# Side-chain replacements in a minibinder against a bacterial PspA-associated domain

The target is a bacterial PspA-associated domain-containing protein, or one domain of it: MIIRIMSEGQYRMPSGHLDQLNDLDAQVVLAVAQGDQAHFQTTYAQMLDFVRQQGEPVAATELVESDVILPAPDLELKEAQQLFKGEGIIPG

The starting design is a minibinder of 93 residues: SGLSFLVKDIKGVIKIFLMRLKIEGYPEEILERVREAGRYIVRMARQDATAEQLERMGRYIAFLSEVFAPFEVEFFENILAEARRERAERLRQ

The predicted pose of the binder on its target:
Amino acid sequence: MIIRIMSEGQYRMPSGHLDQLNDLDAQVVLAVAQGDQAHFQTTYAQMLDFVRQQGEPVAATELVESDVILPAPDLELKEAQQLFKGEGIIPG
Amino acid sequence: SGLSFLVKDIKGVIKIFLMRLKIEGYPEEILERVREAGRYIVRMARQDATAEQLERMGRYIAFLSEVFAPFEVEFFENILAEARRERAERLRQ
């Protein structure tokens, strides 16, 4: 799975990490549904840190399609509510 | 052919920045110019562009550099650089 983090680049996620990534995505969805900005900021930061730590960076010169595009780390709750409309960040 | 596999990424990046610019209160004129730039870049990714078309793409990317973060501008610059490389390769044949 190729994940783009806006303003950072792309990461190649090994399949062995997808279950934990999906758990983090579910926590982000819950925080957005609760309208809890502090909870959202914490869980979204945790999701991005997981991608950074467990993913392998893709060189900027390697032109590859992304499976997922994640907004920049300074994403606000209001932006998340508009962008995702109650859906998870990780598609399908 | 060429760079059409990147159309999803181009559209996604543009969409996310448009949403941010709208929330930040940018005037609709600026938002429309960003949409126009995005449409042009997508069109160029889907075809073998002429030198004039690639120069125009460069001017759209220069405009985007005024409102986008540096990393996303680099993404578009890498697309332009690859399109230029592909054109130069075609001309050698």
């Amino acid at each position: 799975m190729i994940i783009r983090i806006m303003s950072e680049g792309q990461y190649r996620m090994p399949s062995g990490h997808l279950d934990q990534l999906n758990d983090l995505d579910a926590q982000v969805v819950l925080a957005v549904a609760q309208g809890d900005q502090a909870h959202f900021q914490t869980t979204y930061a945790q999701m991005l840190d997981f991608v950074r730590q467990q993913g392998e960076p893709v060189a900027a010169t390697e032109l590859v399609e992304s499976d997922v595009i994640l907004p920049a780390p300074d994403l606000e709750l209001k932006e998340a509510q508009q962008l995702f409309k109650g859906e998870g960040i990780i598609p399908g | 052919s060429g760079l059409s596999f990147l159309v999803k990424d181009i559209k996604g990046v543009i969409k996310i920045f448009l949403m941010r610019l709208k929330i930040e209160g940018y005037p609709e004129e600026i938002l429309e110019r960003v949409r126009e730039a995005g449409r042009y870049i997508v069109r160029m990714a889907r075809q073998d562009a002429t030198a004039e078309q690639l120069e125009r793409m460069g001017r759209y990317i220069a405009f985007l550099s005024e409102v986008f973060a540096p990393f996303e501008v680099e993404f578009f610059e890498n697309i332009l650089a690859e399109a230029r490389r592909e054109r130069a390769e075609r001309l050698r044949q």

The site on the target combines a nonpolar patch (M6, I69, P71 and L83) with an acidic flank (D74, E76 and E79), the region around R4 and S7, and a loop from A60 to D67. Binder helix 1 runs from that loop across the patch to the acidic flank, while helix 4 meets the loop and the residues from R4 to E8.

All structures and outcomes here are predictions drawn from modelled interfaces, not measurements. Each variant is made from, and compared with, the best design so far, called the template.

## D to T at position 9 and V to M at position 13

In helix 1, binder D9 forms a salt bridge with target R4 and hydrogen bonds with S66, while binder V13 rests on target M6. Taken together, the replacements are predicted to make binding far weaker than the template's. No reliable pose emerges, and neither replacement can be singled out.

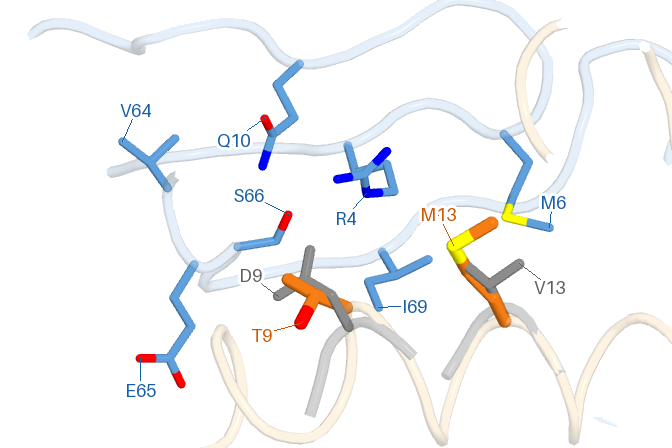
D to T at 9 and V to M at 13, laid onto the template's pose near target R4, M6 and S66, with old side chains gray, new ones orange and target residues blue. Each close-up shows one of several predicted models, with close polar atoms joined by dashes; the discussion ignores those that don't recur across predictions.

## I to R at position 23

Binder I23, further along helix 1, lies against target E79 and Q82. With arginine in place, the target is predicted to be engaged better. R23 forms salt bridges with target D74, E76 and E79 and a hydrogen bond to the D74 backbone. A positive charge probably suits this acidic flank better than a hydrocarbon does. This variant becomes the template.

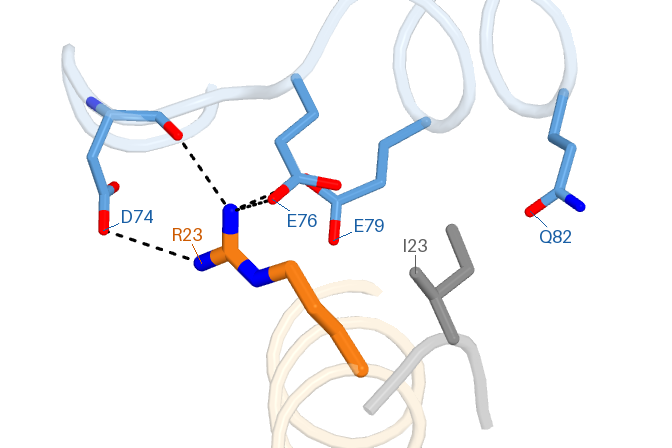
I to R at 23, with target D74, E76, E79 and Q82.

## K to T at position 8

Binder K8, in helix 1, donates a hydrogen bond to the backbone of target D67. The predicted effect of threonine on binding is strongly detrimental, and the binder cannot be placed with confidence. A short, β-branched side chain may both lack reach and sit poorly in the helix.

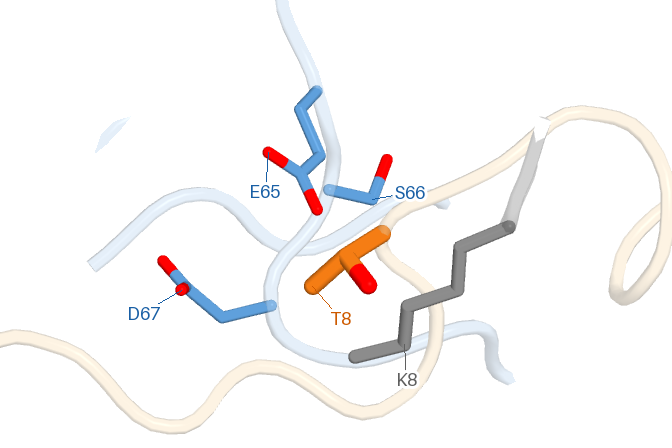
K to T at 8, laid onto the template's pose near target E65, S66 and D67.

## K to Q at position 8

The same lysine, bonded to target D67, now becomes glutamine. No real effect on affinity is expected. Q8 loses the bond and only grazes target I69, which suggests that a long, helix-friendly side chain matters more here than the bond or the charge. The template keeps K8.

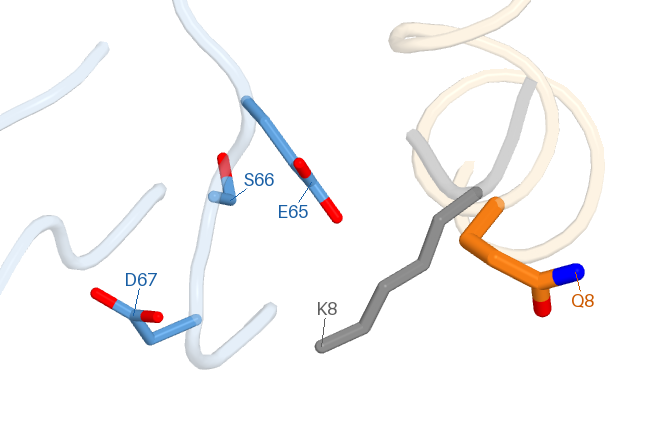
K to Q at 8, with target E65, S66 and D67.

## F to S at position 17

Binder F17, in helix 1, leans on target M6. The serine variant is predicted to bind more tightly than the template, and it is carried forward. S17 hardly reaches M6, and binder R23 loses its bond to the target D74 backbone, so the contacts do not explain the gain. The ring may have been crowding the site.

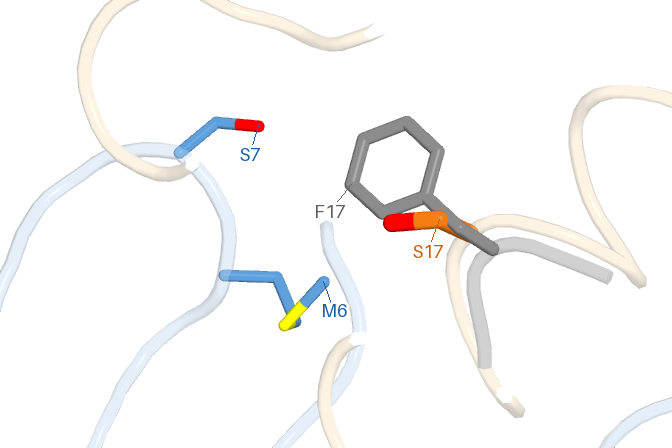
F to S at 17, with target M6 and S7.

## E to L at position 72

Binder E72, in helix 4, contacts target M6 and hydrogen-bonds to both the backbone and side chain of S7. With leucine in place, modelled engagement is far worse, and no dependable pose is found. The likely reason is that a leucine side chain cannot accept hydrogen bonds.

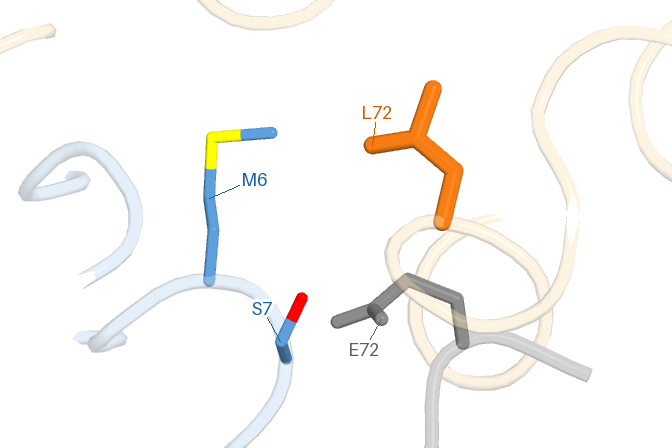
E to L at 72, with target M6 and S7.

## I to M at position 16 and E to H at position 72

Binder I16, in helix 1, covers target M6, I69, P71 and L83, while binder E72 holds target S7. The computed effect of the pair on binding is strongly detrimental. M16 stays on the patch, trading target L83 for L70, and H72 bonds to the S7 side chain but not its backbone. That missing backbone bond is a plausible cause, though methionine may contribute.

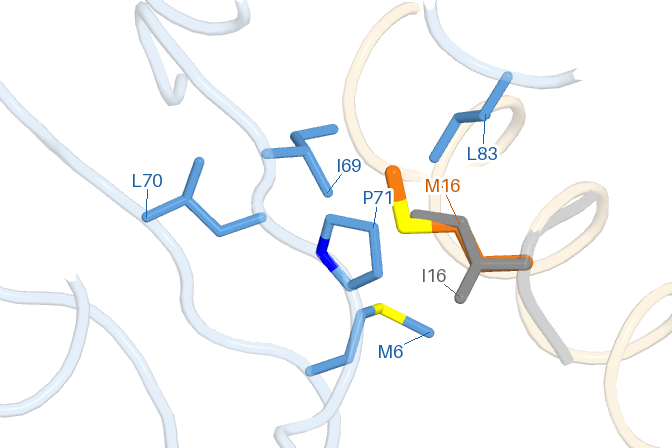
I to M at 16, with target M6, I69, L70, P71 and L83.

## D to S at position 9

Binder D9, the partner of target R4 and S66, becomes serine. Predicted affinity is about unchanged. S9 gives up the salt bridge but keeps the bond to the target S66 backbone and adds hydrogen bonds to E65, which may compensate. D9 stays in the template.

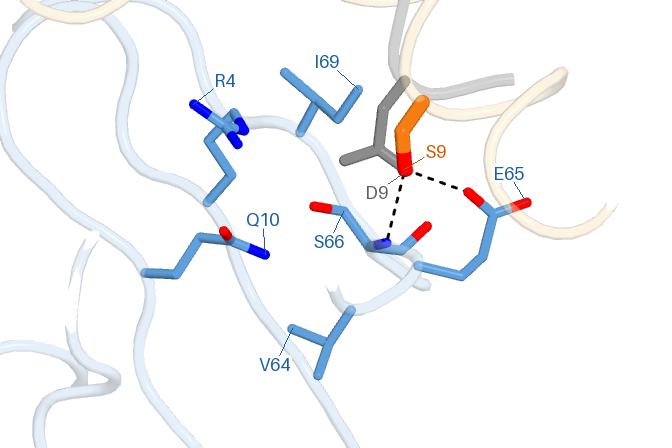
D to S at 9, with target R4, E65 and S66.

## M to R at position 19

Binder M19, in helix 1, lies across target E79 and L83. On its own, arginine here is expected to weaken binding. R19 only brushes target E79, Q82 and L83, forming no salt bridge despite the nearby acid. It appears to sacrifice nonpolar packing for nothing in return.

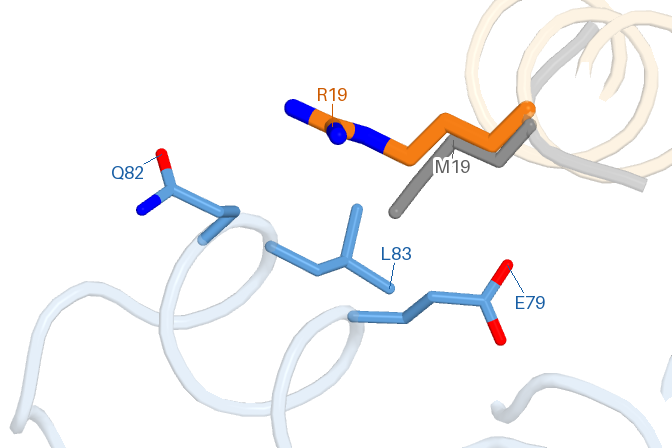
M to R at 19, with target E79, Q82 and L83.

## G to E at position 12

Binder G12, in helix 1, makes only marginal contact with target I69. With glutamate in place, the target is expected to be engaged about as well as before. E12 does settle against I69, but the cost of placing a charge by a nonpolar residue may cancel the benefit. Glycine is retained.

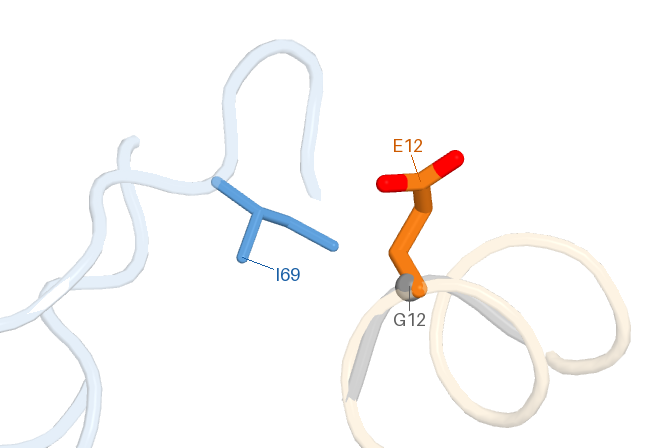
G to E at 12, with target I69.

## E to M at position 72

Binder E72, which touches target M6 and bonds to S7, becomes methionine. The predicted effect on binding is severely detrimental, with no trustworthy pose. Methionine offers similar length and flexibility, so the missing carboxylate is probably what matters.

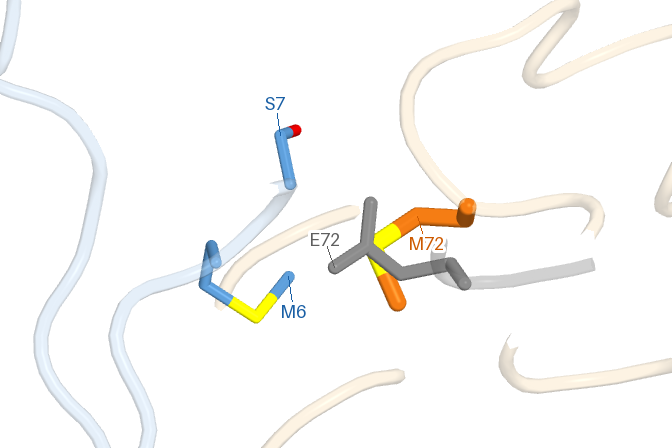
E to M at 72, with target M6 and S7.

## F to V at position 75

Binder F75, in helix 4, presses against target R4. The expected effect of valine on affinity is a large loss. V75 scarcely reaches R4, and helix 1 loses contacts with target E65 and L83. An aromatic ring offers arginine a broad face and possibly a cation–π interaction, which valine cannot supply.

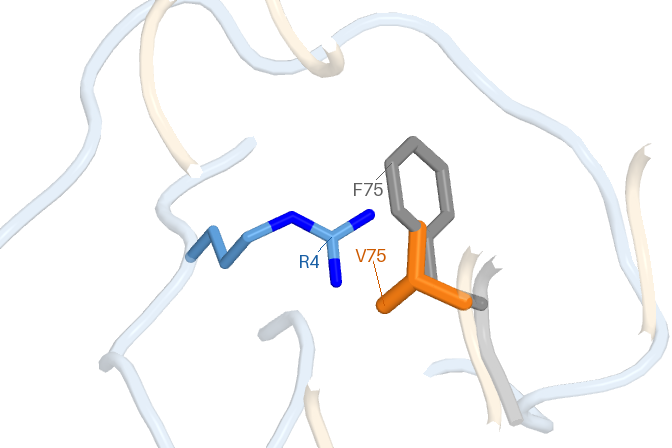
F to V at 75, with target R4.

## E to N at position 74

Binder E74, in helix 4, sits against target A60. The asparagine variant is predicted to bind about as tightly as the template. N74 almost loses touch with A60, suggesting that this contact contributes little. The replacement is not kept.

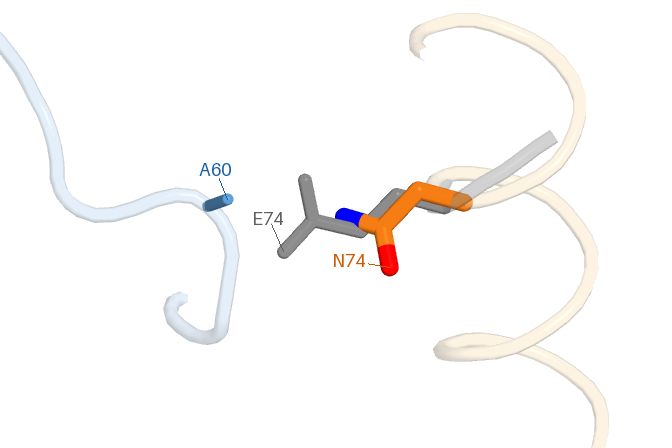
E to N at 74, with target A60.

## V to Q at position 13

Binder V13 makes a nonpolar contact with target M6. With glutamine in place, predicted engagement is worse. Q13 keeps that contact and adds hydrogen bonds to target S7, but binder D9 loses its packing against target E65 and S66, and binder K8 shifts its backbone bond from target D67 to S66. The longer side chain may disturb how helix 1 sits along the loop.

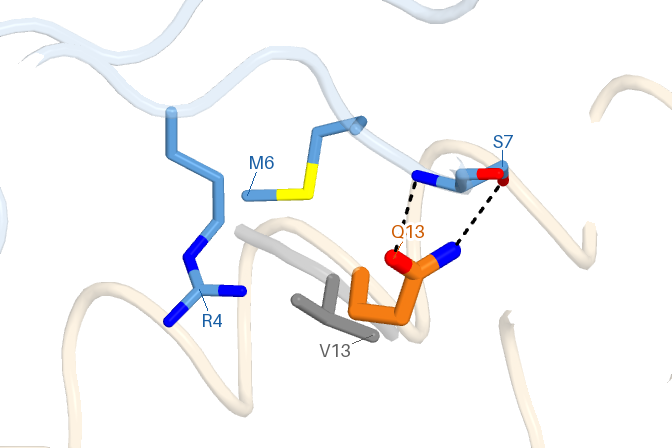
V to Q at 13, with target R4, M6 and S7.

## F to A at position 71

Binder F71, in helix 4, abuts target S7 and E8. The computed effect of alanine on binding is favorable, and this variant becomes the template. A71 still touches both residues, and binder A69 now reaches S7, although binder E72 loses its bond to the S7 side chain. Removing the ring probably lets the binder fit more closely against this polar surface.

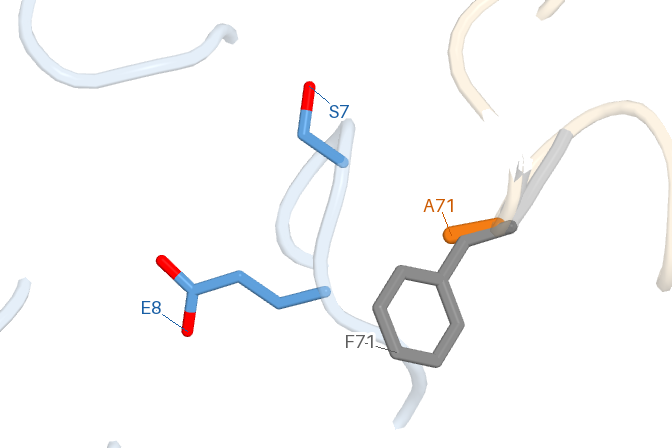
F to A at 71, with target S7 and E8.

## I to L at position 16 and E to D at position 72

In this template, binder I16 contacts target M6, I69 and P71, while binder E72 touches target M6 and bonds to the S7 backbone. The expected effect of the pair on affinity is beneficial, and both are carried forward. L16 trades target I69 for L83, and D72 leaves M6 but keeps the backbone bond. Leucine may fit the patch better, or the shorter acid may suit S7; their contributions cannot be separated.

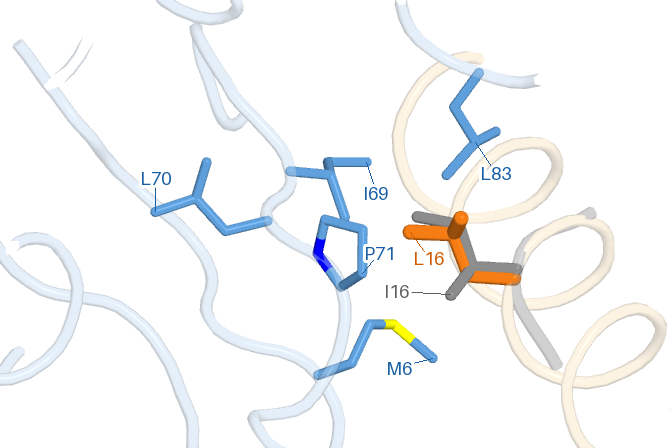
I to L at 16, with target M6, I69, P71 and L83.

## F to I at position 5 and D to T at position 9

Binder F5, in helix 1, covers target L63 and V64, and binder D9 pairs with target R4 and S66. The double variant is expected to bind about as tightly as the template, which stays unchanged. I5 only skims target E65, T9 keeps just the S66 backbone bond, and binder L6 picks up target V64, perhaps in compensation. Tolerance of threonine here hints that methionine at 13 caused the earlier pair's loss, though the templates differ.

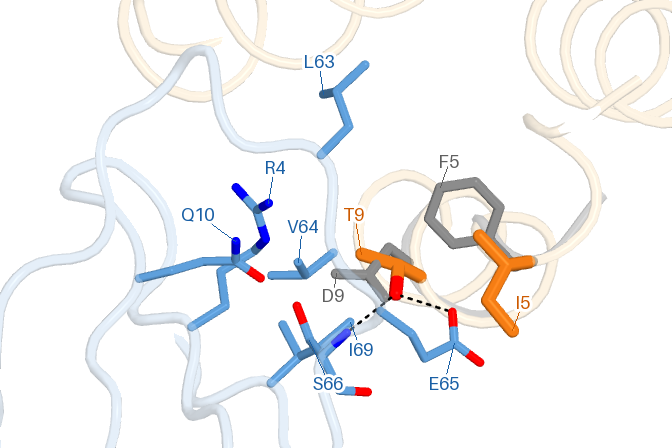
F to I at 5 and D to T at 9, with target R4, L63, V64, E65 and S66.

## I to T at position 79

Binder I79, in helix 4, is only just in contact with target L63. With threonine in place, modelled engagement is about the same. T79 touches L63 just as lightly, so the position is probably peripheral. Isoleucine is retained.

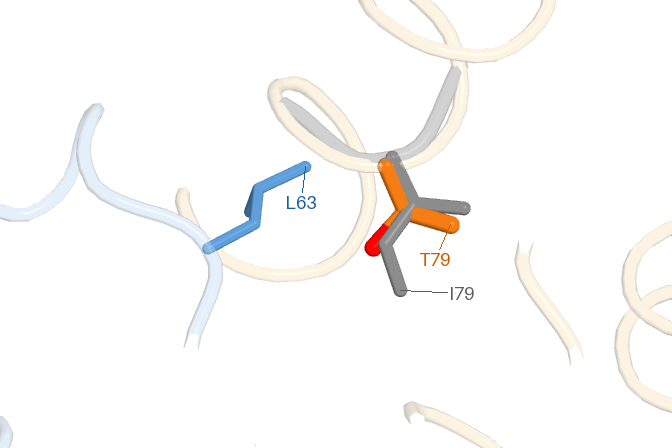
I to T at 79, with target L63.

## A to E at position 69 and E to D at position 82

Binder A69, in a loop, meets target S7, and binder E82, in helix 4, meets target L63. The predicted effect of the pair on binding is neutral. Both contacts persist, apparently with little dependence on the exact side chain, and neither replacement is kept.

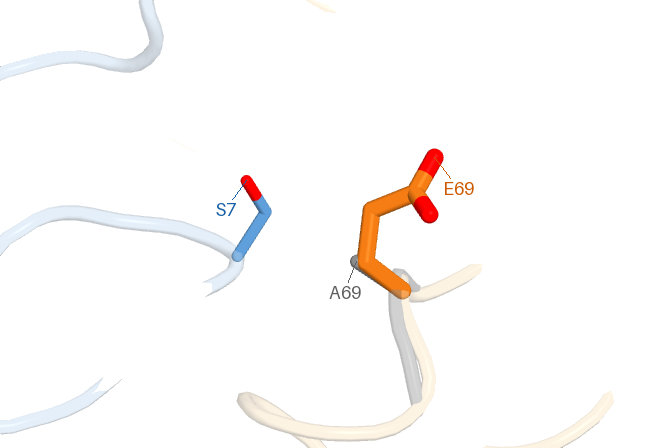
A to E at 69, with target S7.

## The resulting design and the target's preferences

The best design overall carries I to L at position 16, F to S at 17, I to R at 23, F to A at 71 and E to D at 72. Its interface is modelled with confidence, and its predicted binding is far better than that of the starting design.

Its sequence is: SGLSFLVKDIKGVIKLSLMRLKREGYPEEILERVREAGRYIVRMARQDATAEQLERMGRYIAFLSEVFAPADVEFFENILAEARRERAERLRQ

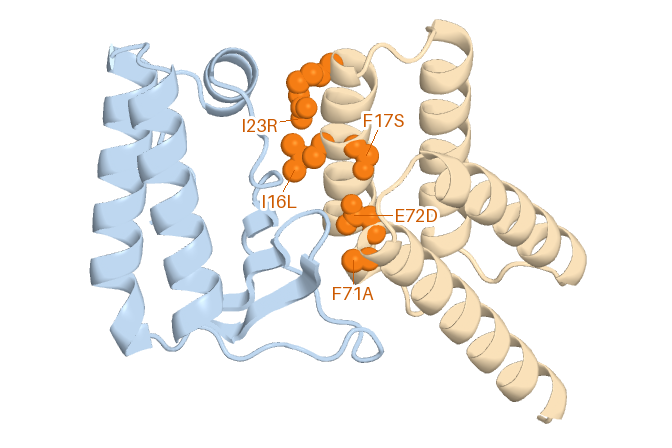
The final complex, with the target pale blue, the binder pale orange and side chains that differ from the start as orange spheres.

Along binder helix 1, the predictions favor hydrophobic side chains facing the target's nonpolar patch: a compact valine at 13, leucine at 16 and methionine at 19. Arginine is favored at 23, where it reaches the acidic flank, but not at 19, and glutamine at 13 is disfavored despite its extra hydrogen bonds. Position 8 takes lysine or glutamine but not threonine, while position 9 accepts small polar residues that bond to the target S66 backbone.

On helix 4, the predictions favor an acid at 72 to hold the target S7 backbone and an aromatic ring at 75 against target R4. Nonpolar residues at 72 and valine at 75 bring large predicted losses. Bulk is not useful everywhere, however: at binder positions 17 and 71, beside target M6, S7 and E8, the predictions favor small side chains over phenylalanine.